# Minibinder substitutions against a Brassica leucine-rich repeat protein

The target was a leucine-rich repeat-containing N-terminal plant-type domain-containing protein from Brassica.

Target sequence: MLRLQSNSFDGQIPDDLCSAPSLHILDLSENKLSGSVPKCICNLTAIVQGKSVDEYYEYQEIRDSINLSGNSIHGEIPVEILDLTYLRILNLSRNSVAGSIPGNISKLGHLETLDLSRNRFSGAIPQSLAAISSLHTLNLSYNKLEGSIPKQQNVVVN

Starting binder: ESKNPFQFPSGSKLTLDSEGRGSIQDAKTGEVFEFDVRNVDESKLTPEQRRAYRFLKLIYDSLNQ

Co-folded model of the target and the binder:
């Protein structure tokens, strides 16, 4: 695992991070990171193939997770993130990520928690989100999503 | 209004309006079951209706946090 949360790290997420073949947990939350989520994230082989790639691990104790919340990340979610099929937790909240939520988000078939709140996401909530039967924690508030249920917390920043 | 109905792998289509009124339309029969995500007795739902309720409530609550 790599846990560097709540620091003052700045700059972009380095591509060298993508060359960590045994990484299951990445927490870079609450820093000053910028740039976009790197496309090479699909090279996190342990999350792509799951916990039984080379060795057996205690599955009850490890939840494959990426937490980049509370930074200055922008751009769009790279479609390559969908190759991380064993990912259980994705938290990108409180950034400046834009574009649409990928229509084939159901490729993340083990996803339990998705927090995209407080970003600049637009477009519709994908129909396929219903196919992720493991999803039990979801936060899409404070974005520019359409076709959603109008409530006070769905403020679109203009 | 429901611009983009959600869809289960079975083909059943789910809708949700701004007031919490949800529906599931069975893919095979075309029958529609309607419910309010804010006020439902889960014990009276079929398994598929319960999955629809839980998913639509997740969406509803997610947008109101």
């Amino acid at each position: 695992m790599l846990r560097l949360q709540s620091n003052s790290f700045d700059g972009q997420i380095p591509d060298d991070l993508c060359s960590a073949p045994s990484l299951h947990i990445l927490d870079l939350s609450e820093n000053k990171l910028s740039g976009s989520v790197p496309k090479c994230i699909c090279n996190l082989t342990a999350i792509v193939q799951g916990k039984s790639v080379d060795e057996y691990y205690e599955y009850q104790e490890i939840r494959d997770s990426i937490n980049l919340s509370g930074n200055s990340i922008h751009g769009e979610i790279p479609v390559e993130i969908l190759d991380l099929t064993y990912l259980r937790i994705l938290n990108l909240s409180r950034n400046s990520v834009a574009g649409s939520i990928p229509g084939n988000i159901s490729k993340l078939g083990h996803l339990e928690t998705l927090d995209l709140s407080r970003n600049r996401f637009s477009g519709a909530i994908p129909q396929s989100l219903a196919a992720i039967s493991s999803l039990h924690t979801l936060n899409l508030s404070y974005n520019k999503l359409e076709g959603s249920i109008p409530k006070q917390q769905n403020v679109v920043v203009n | 209004e429901s611009k983009n109905p959600f869809q289960f792998p079975s083909g059943s289509k789910l809708t949700l309006d701004s007031e919490g009124r949800g529906s599931i339309q069975d893919a095979k029969t075309g029958e529609v079951f309607e419910f309010d995500v804010r006020n439902v007795d889960e014990s009276k739902l079929t398994p598929e209706q319960r999955r629809a309720y839980r998913f639509l409530k997740l969406i509803y609550d997610s947008l109101n946090q």

All structures and effects here were computed, not measured, by comparing how favorably a structure prediction model rated each interface.

## Trial 1: P5T + Q65F

In the binder's first strand, P5 made a backbone hydrogen bond to target Q127, while the C-terminal Q65 touched and hydrogen-bonded to target N139. The pair was predicted to improve binding greatly and became the running best.

T5 hydrogen-bonded to Q127, and F65 rested on N139 without the former bond. Binder Q7 and S62 gained backbone-to-backbone bonds with target Q127 and L140, respectively, replacing S62's earlier bond to L140. Removing proline frees a backbone NH and may have helped the strand settle, though neither substitution was tested alone.

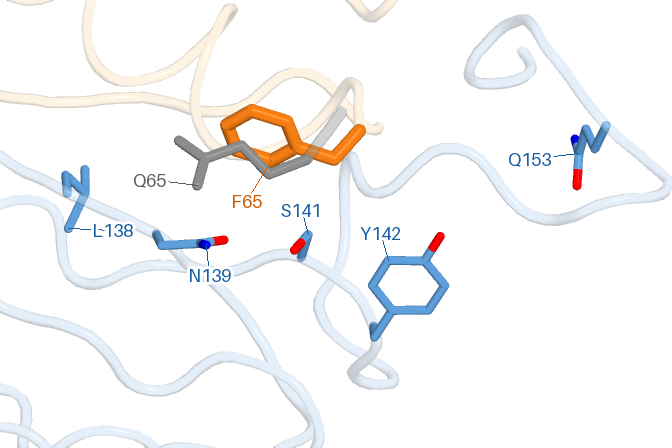
Q65F near target L138, N139, S141 and Y142, with the old side chain gray, the new one orange and target residues blue. Here and below, any dashes link polar atoms that lie close in one sampled model; the text follows the consensus of the predictions, so the two can differ.

## Trial 2: N4Q + P9Q

Binder N4, in the first strand, grazed target I125, E146 and G147, and P9, in the following loop, lay against target A131. By the model, this variant was much less likely to bind.

The pose shifted. Q4 brushed I125, G147 and S148, and Q9 stayed on A131. Binder I59 reached target L138, while binder S62 traded its backbone-to-backbone bond with target L140 for another bond to that backbone. The longer amide at position 4 may have nudged the binder aside.

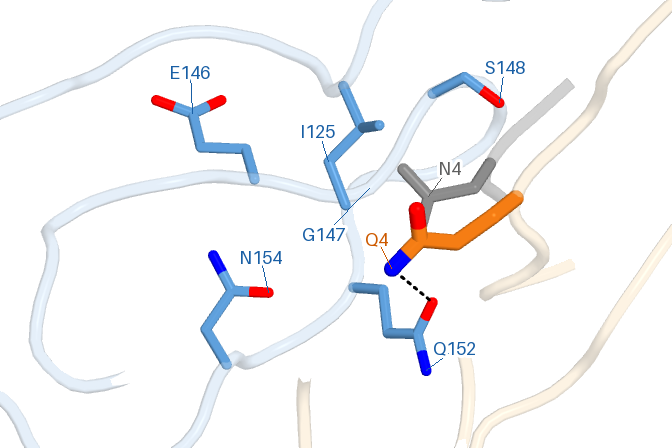
N4Q beside target I125, E146, G147 and S148.

## Trial 3: P9Q + R21K

P9 rested on target A131, whereas R21, in the binder's third strand, had no lasting target contact. The substitutions were predicted to impair binding.

Q9 still touched A131 and K21 stayed clear of the target, so the contacts did not explain the decline. Losing proline's rigidity may have loosened the loop.

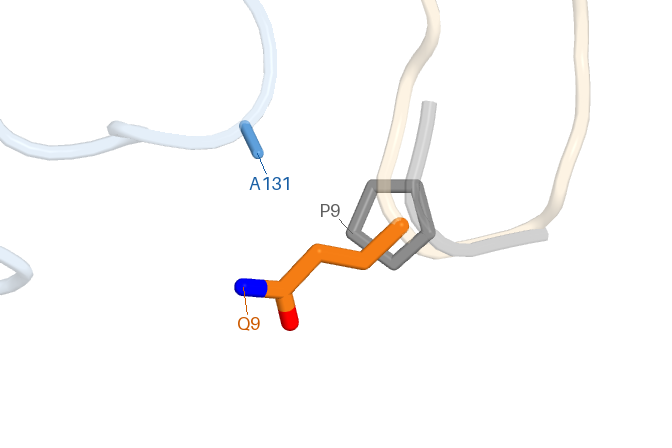
P9Q next to target A131.

## Trial 4: F8V + L58F

Binder F8, in the first strand, covered target A130, and L58, in the helix, lay against target L135, H136 and L138. The model found the variant far less likely to bind.

It could not place the binder with confidence. Valine may have been too short to cover A130, or phenylalanine too bulky at position 58.

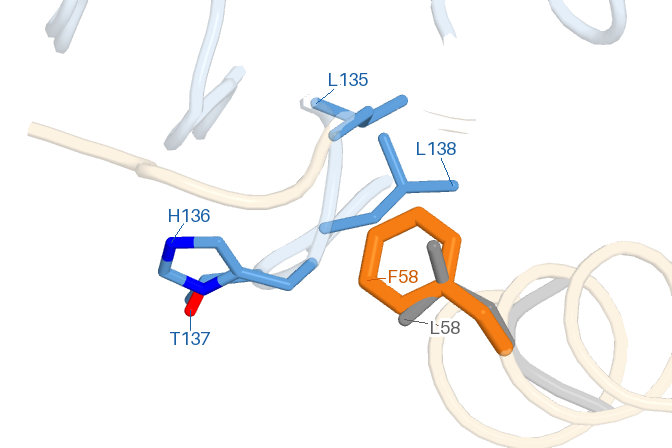
L58F near target L135, H136, T137 and L138, with the variant laid onto the earlier pose.

## Trial 5: S2G + F6Y

S2, in the binder's N-terminal loop, made no steady contact, while the strand residue F6 sat against target I125 and Q127. Predicted binding was severely impaired.

No reliable pose emerged. F6Y was the likelier cause, since it added a hydroxyl to an interface ring, and burying a hydroxyl without a partner is costly.

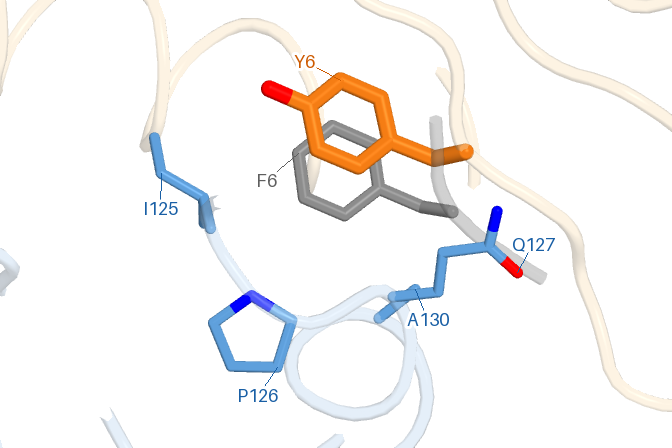
F6Y beside target I125, P126, Q127 and A130.

## Trial 6: F8M + P9S

Binder F8 and P9 lay against A130 and A131 in a short target helix. With both replaced, the design was less likely to bind, by the model.

M8 and S9 only skimmed those alanines. Binder I59 gained contact with target L138, and S62 bonded differently to the target L140 backbone. Alanines offer a shallow nonpolar surface, which flexible methionine and small serine probably covered less well than the rings had.

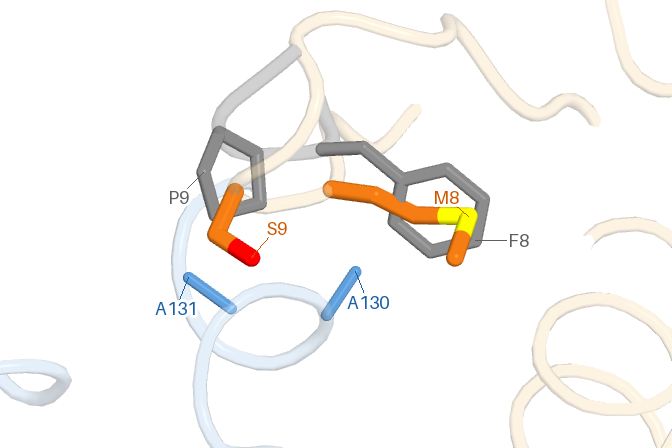
F8M + P9S facing target A130 and A131.

## Trial 7: E1Q + S62N

Binder E1 had no persistent contact. S62, late in the helix, touched target L138 and N139 and formed backbone-to-backbone bonds with L140 and S141. The pair was predicted to impair binding heavily.

The binder's placement became uncertain. Position 62 lay close to the target backbone, so asparagine may not have fitted, although E1Q could also have contributed.

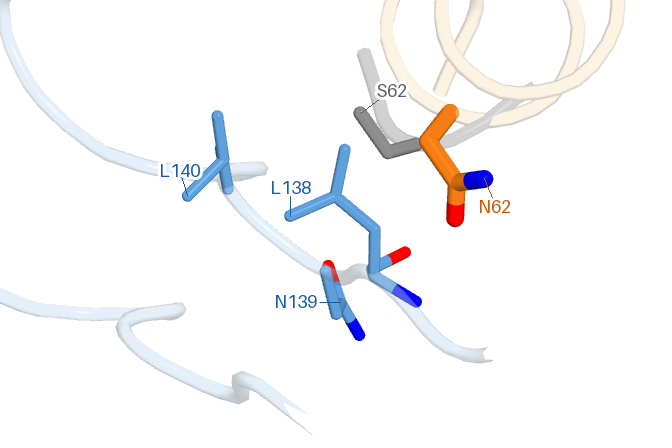
S62N near target L138, N139 and L140.

## Trial 8: N4L + T5H

In the binder's first strand, N4 lightly touched target I125, E146 and G147, and T5 hydrogen-bonded to target Q127. The model rated this variant less likely to bind.

L4 settled against I125, while H5 touched Q127 without bonding to it. Binder I59 met target L138, and S62 added a bond to the target L140 backbone. These gains apparently did not offset the lost bond to Q127.

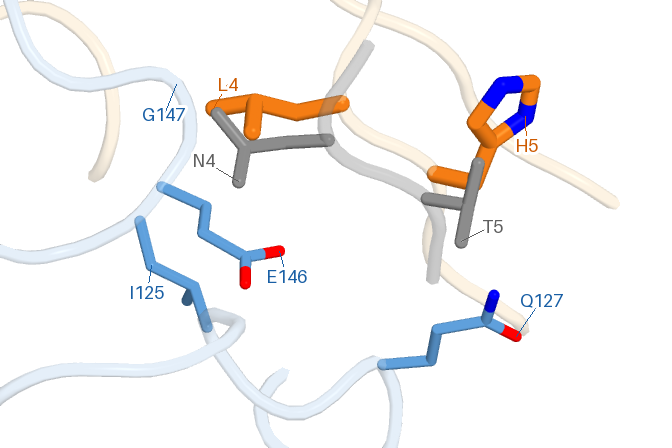
N4L + T5H beside target I125, Q127, E146 and G147.

## Trial 9: Q7K + F55Y

The backbone of binder Q7 bonded to that of target Q127, and F55, in the binder helix, pressed against target L129 and A130. A large impairment of binding was predicted.

The model settled on no dependable pose. Lysine could in principle keep a backbone bond, so suspicion fell more on tyrosine's hydroxyl near a nonpolar patch.

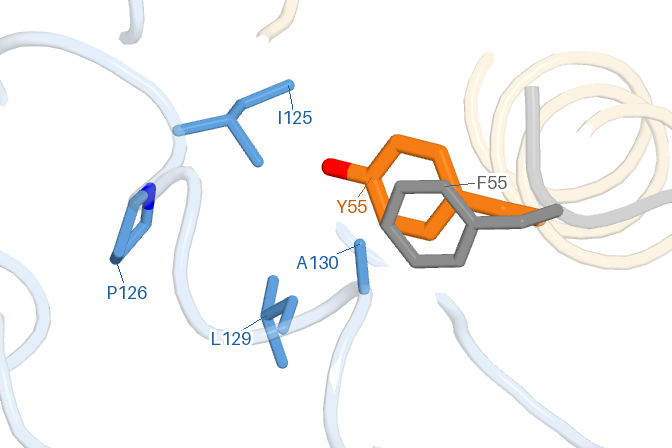
F55Y near target I125, P126, L129 and A130.

## Trial 10: F6Y + Q7T

Binder F6 contacted target I125 and Q127, and its neighbor Q7 paired with the Q127 backbone. By the model, binding became much less likely.

The complex could not be modelled confidently. Seeing this with F6Y again, as in trial 5, strengthened the inference that position 6 did not tolerate the hydroxyl.

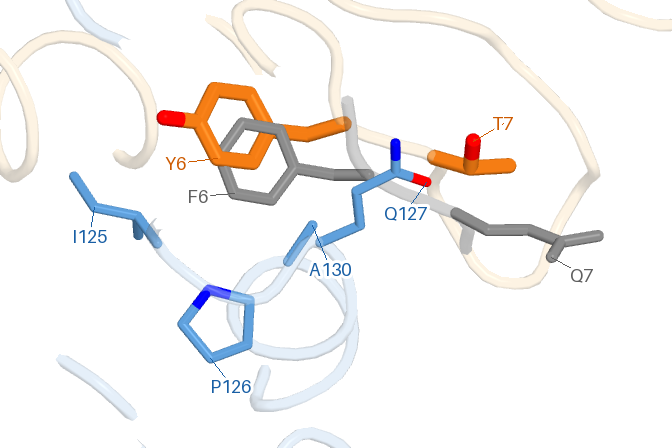
F6Y + Q7T facing target I125, P126, Q127 and A130.

## Trial 11: E19Q + N64Q

Both positions lay in binder loops: E19 had no steady contact, and N64 just reached target I149. Predicted binding was essentially unchanged, and the running best was retained.

Q19 remained off the interface, and Q64 leaned on target K151. Exchanging one peripheral contact for another seemed to matter little.

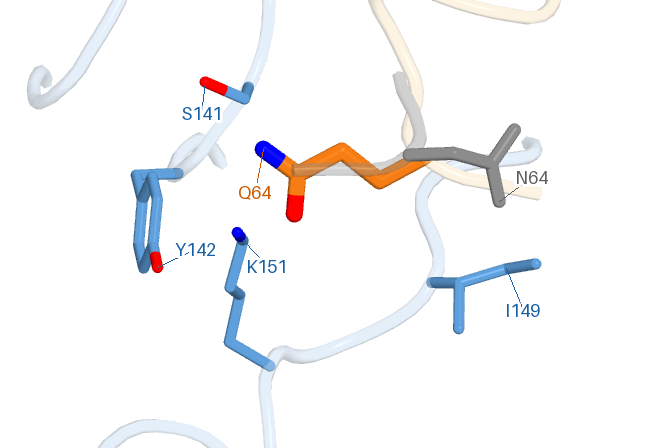
N64Q near target S141, Y142, I149 and K151.

## Trial 12: N4Q + T5P

Binder N4 grazed target I125, E146 and G147, while T5, here returned to the starting proline, hydrogen-bonded to target Q127. The variant was less likely to bind, according to the model.

Q4 lay against target G147 and S148, and binder I59 reached target L138. P5 touched Q127 but made no hydrogen bond. As in trial 8, losing that bond plausibly hurt, though position 4 changed in both trials.

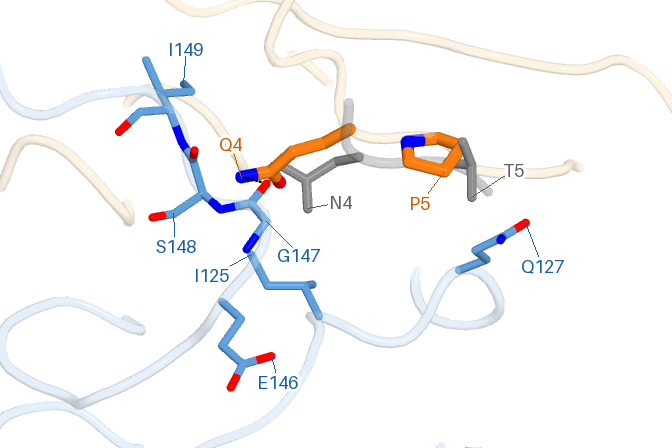
N4Q + T5P beside target I125, Q127, E146, G147, S148 and I149.

## Trial 13: F6Q + L63V

F6 in the binder's strand and L63 in its helix both rested on target I125, with F6 also touching Q127. The substitutions were predicted to impair binding sharply.

No trustworthy pose was found. A polar glutamine and a shorter valine probably stripped nonpolar cover from I125.

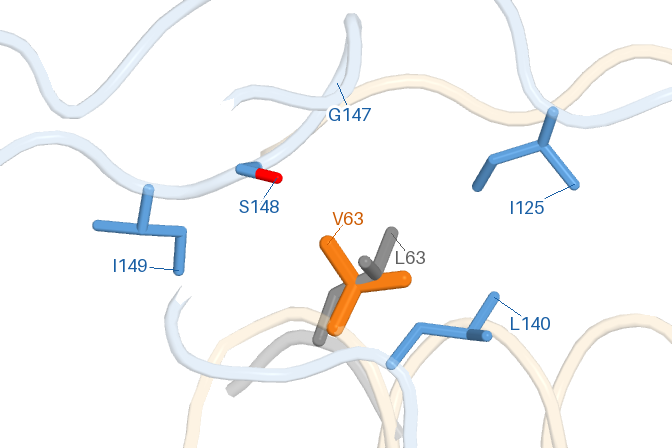
L63V near target I125, L140, G147, S148 and I149, with the variant superposed on the earlier pose.

## Trial 14: P9Q + L58N

Binder P9 lay on target A131, and the helix residue L58 touched target L135, H136 and L138. This pair was predicted to improve binding and became the running best, joining P5T + Q65F.

Q9 kept the A131 contact. N58 hydrogen-bonded to the H136 backbone while still touching L138. Binder R51 gained a bond to the target A130 backbone and contact with S133. Binder S62 left target L138 and N139 and changed how it bonded to the L140 backbone.

Because P9Q had accompanied declines in trials 2 and 3, L58N was the likelier source of the gain, though it was not isolated. Its small amide could satisfy a target backbone group that leucine could only cover.

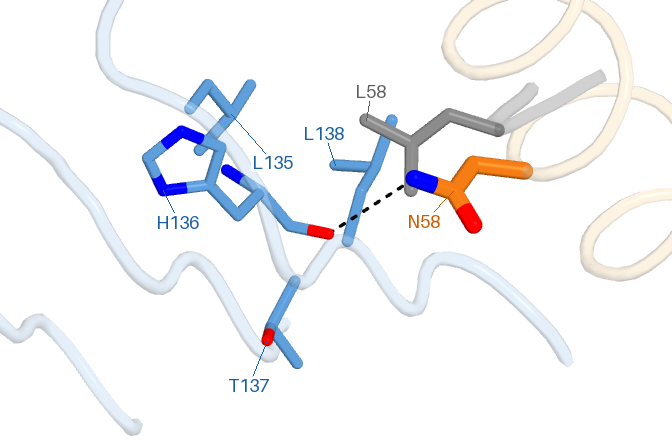
L58N beside target L135, H136, T137 and L138.

## Trial 15: R51D + F55R

In the binder helix, R51 bonded to the target A130 backbone and touched S133, while F55 covered target L129 and A130. The model judged the result far less likely to bind.

It gave no clear placement. Aspartate lacks arginine's reach and hydrogen-bond donors, and R55 would have brought a charge to a nonpolar patch. Either could have been responsible.

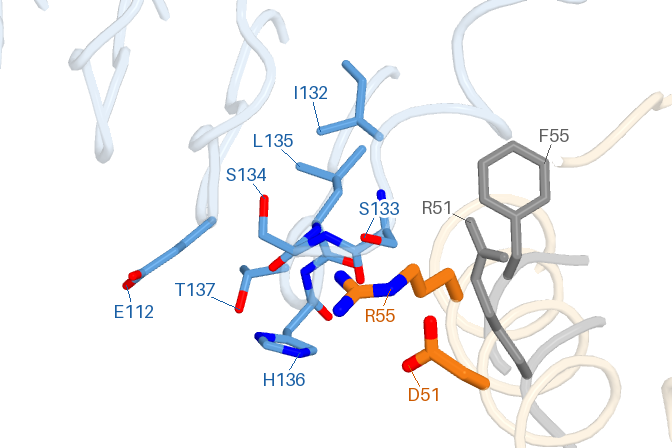
R51D + F55R near target I132, S133, S134, L135 and H136, with the variant laid onto the earlier pose.

## Trial 16: F8I + Q9E

Binder F8 and Q9 rested on target A130 and A131, respectively. Binding was predicted to be strongly impaired.

The pose was unresolved. Isoleucine, like valine and methionine before it, may have been a poor substitute for the broad ring, and glutamate added a charge that alanine could not complement.

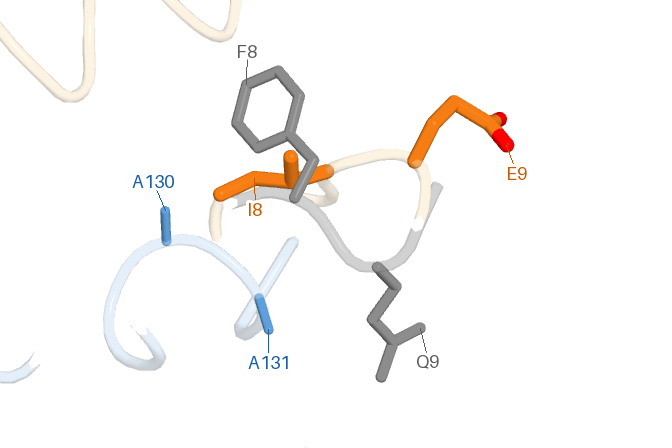
F8I + Q9E facing target A130 and A131, with the variant superposed on the earlier pose.

## Trial 17: F55Y + F65L

Binder F55 covered target L129 and A130. In the running best, the terminal F65 lay against target S141, Y142, S148 and P150, with backbone hydrogen bonds to Y142 and I149. This variant was much less likely to bind, by the model.

No confident complex was predicted, as with F55Y in trial 9. Leucine may also have filled the terminal site less fully, but its share could not be separated.

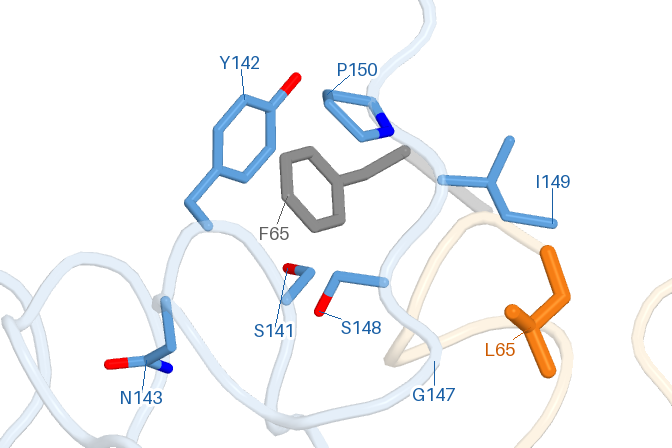
F65L among target S141, Y142, S148, I149 and P150, with the variant laid onto the earlier pose.

## The final design and what the predictions favor

The overall best came from trial 14 and carried P5T + P9Q + L58N + Q65F. It had a confidently modelled interface and was predicted to be far more likely to bind than the start.

Final binder: ESKNTFQFQSGSKLTLDSEGRGSIQDAKTGEVFEFDVRNVDESKLTPEQRRAYRFLKNIYDSLNF

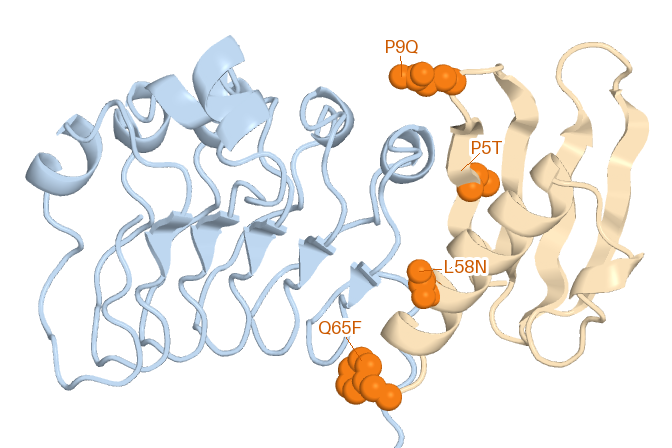
The final complex, with the target pale blue, the binder pale orange and side chains differing from the start as orange spheres.

The predictions favored nonpolar cover over target I125, L129 and A130, supplied by binder F6, F8, F55, I59 and L63. Phenylalanine was preferred at 6, 8 and 55: every variant replacing one was predicted to impair binding, although each carried a second substitution.

Around that core, they favored well-placed hydrogen bonds, from binder T5 and the Q7 backbone to target Q127, and from R51, N58 and S62 to the backbones of target A130, H136 and L140. This suggested a small hydroxyl at 5, a long donor at 51, a short amide at 58 and a small side chain at 62. An aromatic residue at 65 suited the site between target Y142 and P150, while positions 19 and 64 tolerated conservative changes.

The modelled results argued against tyrosine at 6 or 55, aliphatic residues at 8, extra bulk at 58 or 62, and new charges against the target's L129 to A131 patch.